The target is 30S ribosomal protein S1 from Mycoplasmopsis felis, or possibly one domain of it.

Target sequence: MNYKKGDVVIAKIKSISQSDIKLITNTQSIFIITKSEITDFVDKKISSMFKLGQVVNFICLKFNKNTNQGFGSYKRNHPNEIQKQKSKNHHKLIETPNGFKNLYNYMMMFIENDNNK

Starting minibinder: SLSPREKFFTQLDRMSETMTSAEARRLRRRLNRLMDGITRRNRGGRRRLSRRTRQFFADVRSMADQIVEEKREEEQ

Every structure and binding outcome here is a computational prediction, and none was measured in an assay.

With the first substitution, Q11E, the binder was expected to bind about as tightly as before. In its first helix, Q11 had rested against the target's N102, L103 and Y106. The similarly sized glutamate kept those neighbors and added a hydrogen bond to N102, while the binder shifted position. The starting sequence remained the working design.

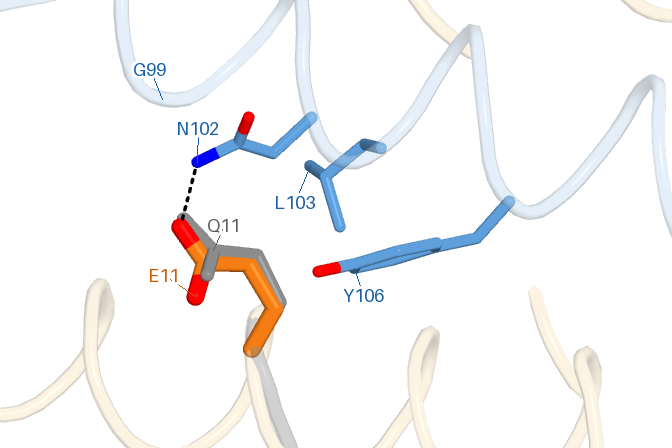
Q11E near target G99, N102, L103 and Y106, with the old binder overlaid on the new pose, the old side chain gray, the new one orange and target residues blue. Dashes in these pictures mark polar contacts in a single prediction; only those that persist from model to model count as bonds in the text.

Carrying T10N, the binder was predicted to attach with about equal firmness. Threonine at this first-helix position had grazed the target's I32 and F71; in a shifted pose, asparagine grazed S36 instead. Neither seemed to contribute much, and T10 stayed.

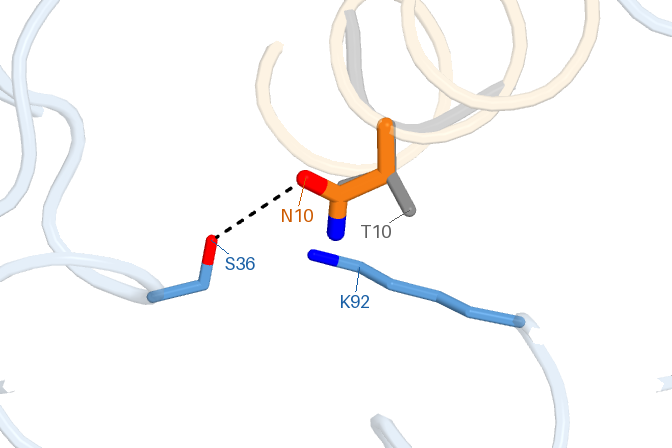
T10N near target S36 and K92, with the old binder overlaid on the new pose.

There was reason to expect that K7E/L12H/F56W made binding much weaker. Binder K7 had lain against target Y106, L12 against L103, and the third helix's F56 against M107 and F110. The variant could not be placed reliably on the target, so charge reversal, added polarity and extra bulk all remained suspects. All three substitutions were dropped.

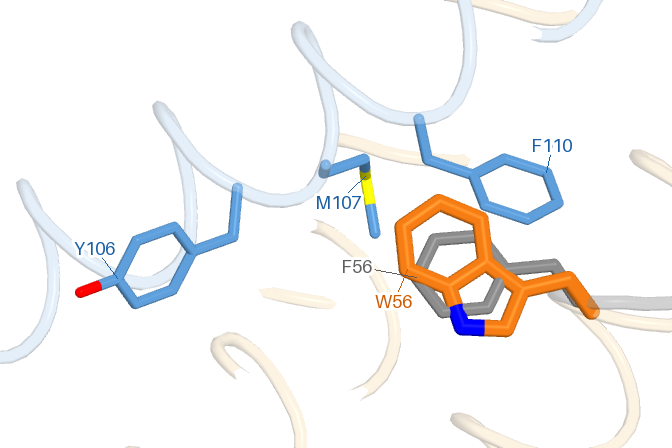
F56W near target Y106, M107 and F110, with the variant overlaid on the earlier design's pose.

The next step was D13Y, and predicted binding improved greatly. Aspartate in the first helix had sat against the target's F71, an awkward partner for a charged group. Tyrosine kept that contact and reached target K62, probably offering a better surface for both the aromatic ring and lysine's carbon chain. Binder L2 also gained contact with target I32. This became the working design.

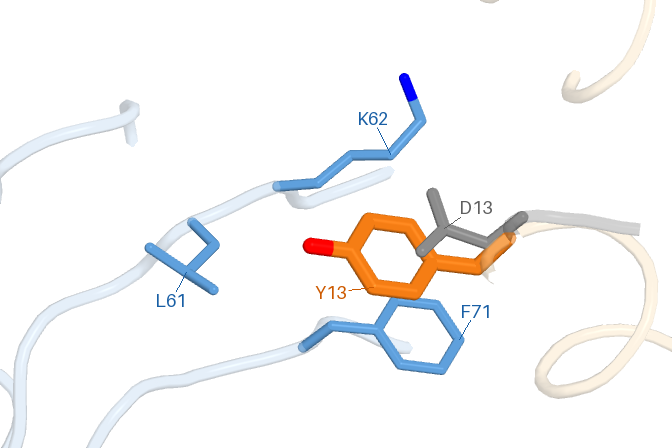
D13Y beside target L61, K62 and F71.

With Y13G, the binder was expected to bind far less tightly. Lacking a side chain, glycine gave up the contacts with target K62 and F71, and it may also have loosened the helix. Hydrogen bonds from binder R5 and S62 to the target disappeared too. Y13 was kept.

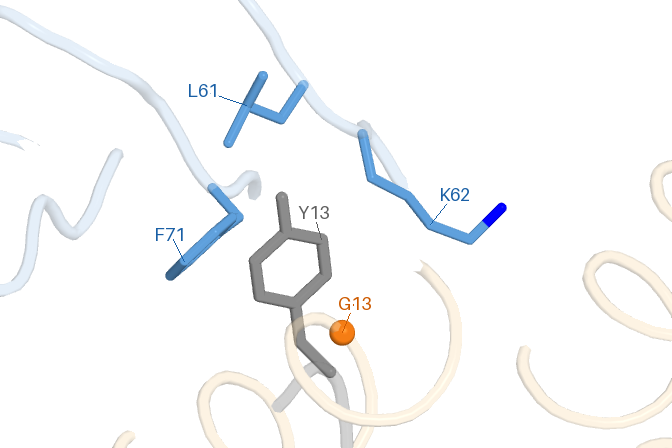
Y13G beside target L61, K62 and F71.

Carrying L12F, the binder was predicted to attach much less firmly. Leucine had nestled against the target's L103, whereas phenylalanine only brushed it, although binder E6 gained contact with target I32. Both side chains are hydrophobic, which suggested that shape mattered here. L12 stayed.

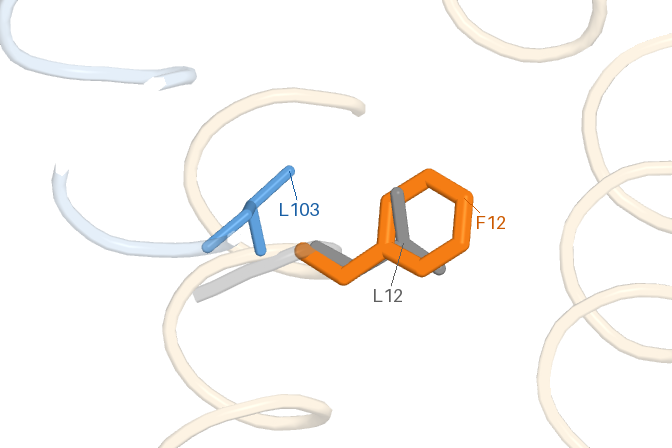
L12F beside target L103.

The calculations suggested that Q66H made binding much weaker. From the third helix, glutamine had hydrogen-bonded to the target's N64 and the backbone of F63. Histidine made no lasting contact, perhaps because its ring could not match the amide's reach and geometry. Binder S62 also lost contacts with target N64 and N66, and the substitution was discarded.

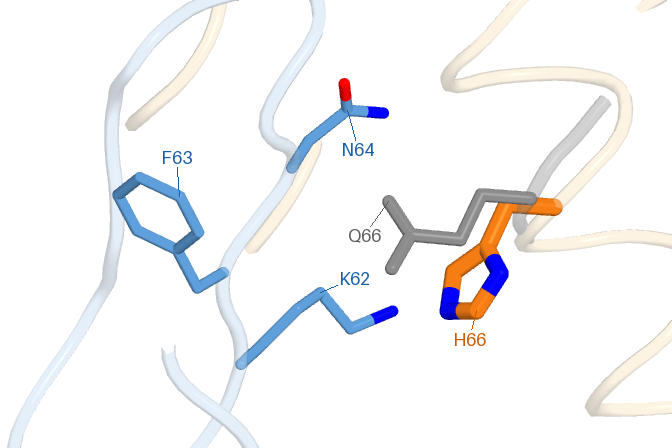
Q66H beside target K62, F63 and N64.

Next came I67K, and predicted binding deteriorated sharply. Isoleucine in the third helix had only skimmed the target's K62, but lysine put a positive charge close to it, making repulsion a likely cause. Binder R52 and S62 lost target contacts as well. The working design kept I67.

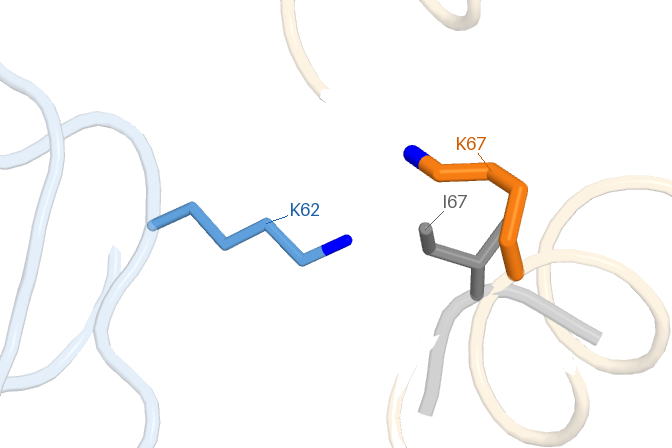
I67K beside target K62.

With E6K, the binder was expected to bind far less tightly. The first helix traded its salt bridge to target K22 for one to D20 and a hydrogen bond to S15. Elsewhere, binder M63 reached target F71, while binder L2 and R5 lost contacts. The new interactions apparently did not make up for the old ones, and E6 stayed.

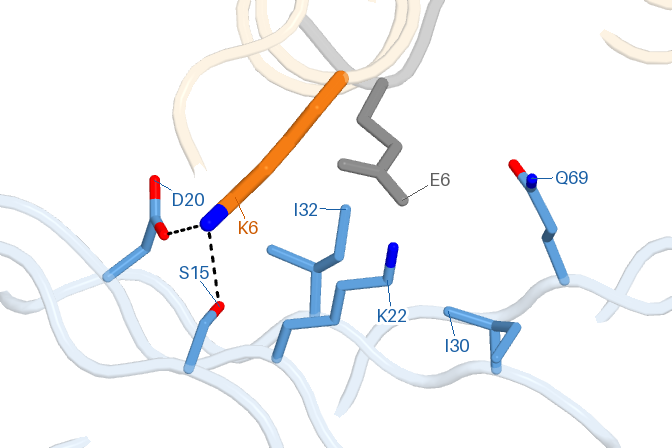
E6K among target S15, D20, K22, I30, I32 and Q69.

Carrying F8V, the binder was predicted to attach about as firmly as the working design. Valine still touched the target's L103, Y106 and M107, and binder Q11, L31 and M63 gained contacts that may have offset the missing ring. The substitution was not carried forward.

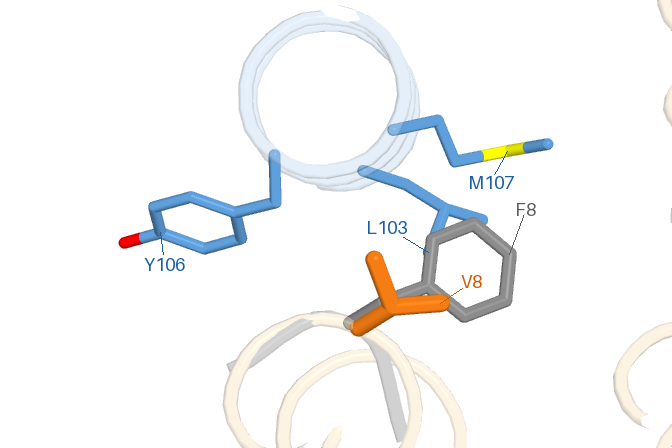
F8V beside target L103, Y106 and M107.

There was reason to expect that R52A made binding neither much stronger nor much weaker. In the third helix, arginine had leaned on target F110 and formed a salt bridge with D114; alanine hardly reached either. Arginine had also been close to the target's positive K117, so attraction and repulsion may have roughly canceled. R52 remained.

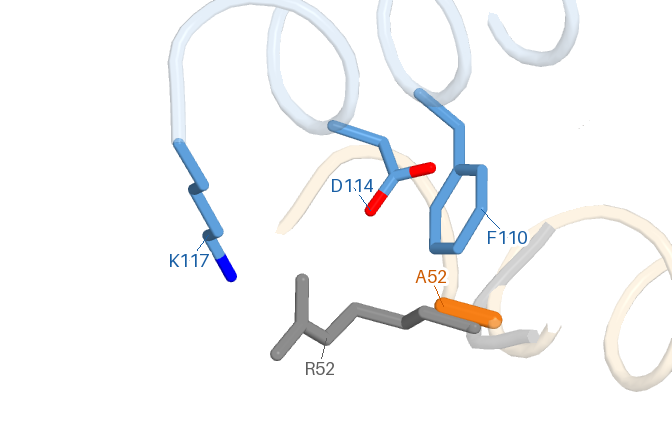
R52A beside target F110, D114 and K117.

The following step was L31V, and predicted binding improved. Leucine in the second helix had pressed against target F100, while the shorter valine only brushed F100 and L103. Binder M63 gained contact with target F71, but the local contacts did not explain the improvement. L31V joined D13Y in the working design.

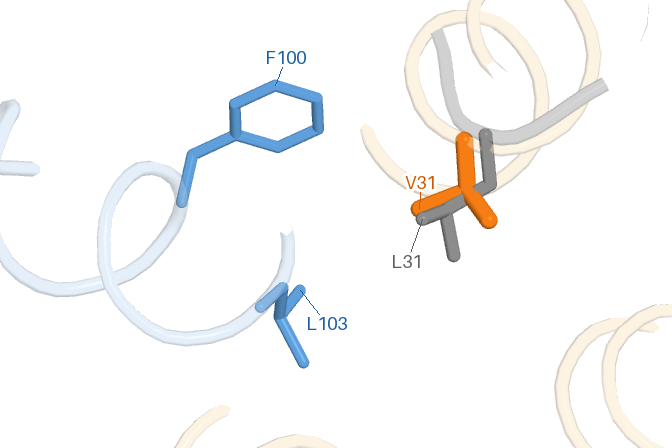
L31V beside target F100 and L103.

With S1F/E6L/L12V, the binder was expected to bind far less tightly. Its terminal S1 had grazed target S15 and K22, E6 had paired with K22, and L12 had rested on L103. No dependable bound arrangement emerged. Losing the charge at position 6 or shortening position 12 could have contributed, but no substitution could be singled out, and none was kept.

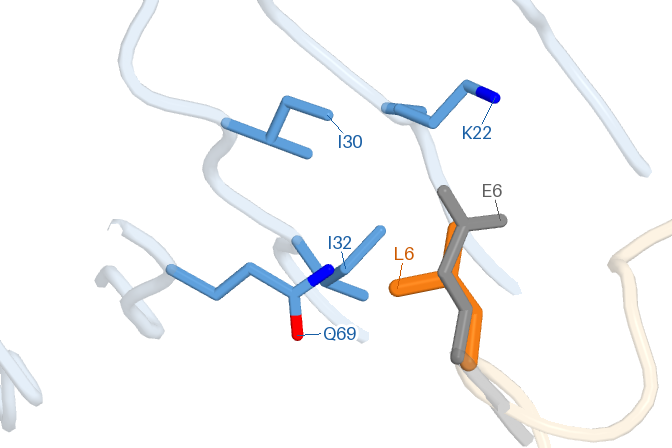
E6L among target K22, I30, I32 and Q69.

Carrying K7R, the binder was predicted to attach much less firmly. Arginine preserved the charge but lost lysine's contact with target Y106, suggesting that fit against the ring mattered. Nearby, binder P4 let go of target M109 and F110, and binder R5 lost its hydrogen bond to the backbone of target T67. New contacts from binder S1, M15 and S50 apparently did not compensate, so K7 stayed.

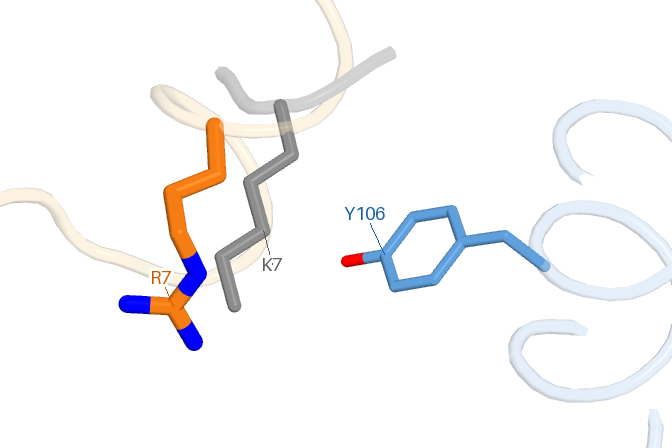
K7R beside target Y106.

The calculations suggested that V31I left binding about the same. Isoleucine settled against target L103, where valine had only skimmed it and F100. The closer contact brought no clear benefit, and V31 remained.

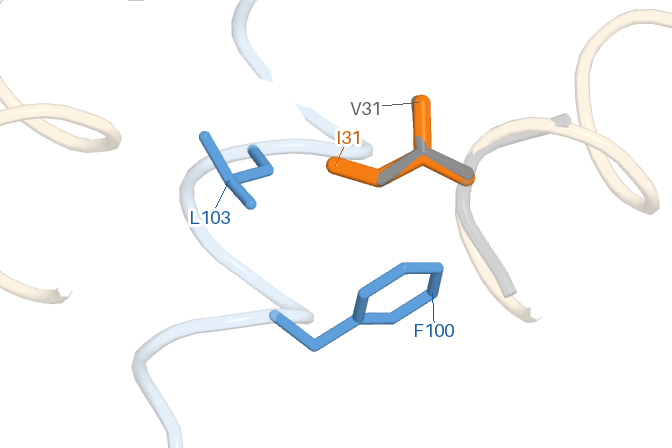
V31I beside target F100 and L103.

Then came E6D/R14K/M63W, and predicted binding improved. D6 preserved the salt bridge to target K22 and lay against K22 and I32. K14 reached target T34, where arginine had had no regular partner. In the third helix, methionine had touched only target F71, whereas tryptophan spread across K62, F63, N64, T67, Q69, G70 and F71 and hydrogen-bonded to T67.

That broad ring was a plausible source of the gain, but it was never tried alone. Elsewhere in the binder, L27 and S62 gained contacts while L2, R5 and F9 lost some. All three substitutions entered the working design.

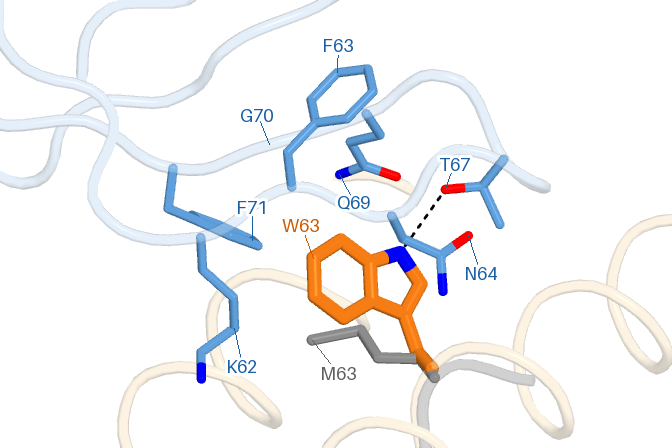
M63W among target K62, F63, N64, T67, Q69, G70 and F71.

With L2M, the binder was expected to bind about as tightly. In its opening loop, methionine kept leucine's contact with target D20 and exchanged K22 for I32, apparently an even trade. L2 stayed.

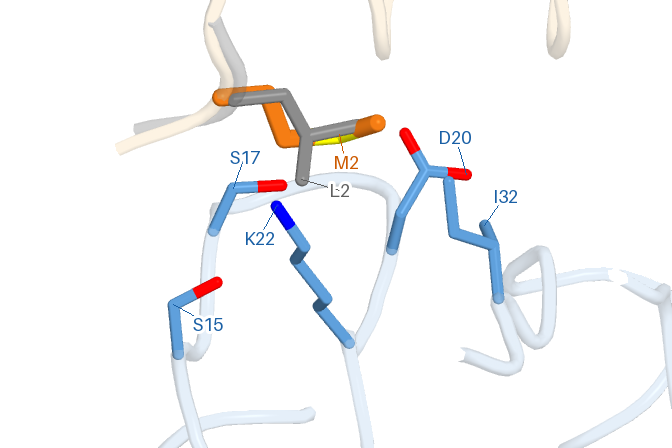
L2M among target S15, S17, D20, K22 and I32.

The best design overall carried E6D/D13Y/R14K/L31V/M63W. It was predicted to bind far better than the starting design, with a confidently modeled interface.

Final sequence: SLSPRDKFFTQLYKMSETMTSAEARRLRRRVNRLMDGITRRNRGGRRRLSRRTRQFFADVRSWADQIVEEKREEEQ

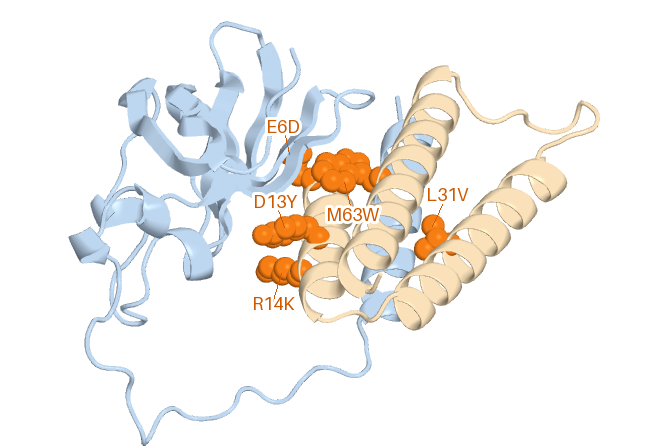
The final complex, with the target pale blue, the binder pale orange and side chains that differ from the start shown as orange spheres.

The predictions favored a binder that covered two target surfaces. One was the hydrophobic helix face containing F100, L103, Y106, M107 and F110. Against it, leucine at binder position 12 and lysine at 7 were preferred, while position 8 accepted phenylalanine or valine, and 31 did well with valine or isoleucine. Binder M15, L27, L34, I38 and F57 also lined this face but were never varied.

The other surface was the target's strands around K22, K62 and F71. Here the predictions favored tyrosine at binder position 13, an acidic residue at 6 and a hydrogen-bonding glutamine at 66. Tryptophan at 63 made extensive contact, though its benefit was seen only alongside two other substitutions. Across the interface, binder positions 2, 10, 11 and 52 tolerated the replacements tried.

The predictions argued against removing the side chain at binder position 13, placing lysine at 6 or 67 near the target's own lysines, and putting histidine at 66. They also cautioned against assuming that similar residues are interchangeable, since L12F and K7R each carried a large predicted cost.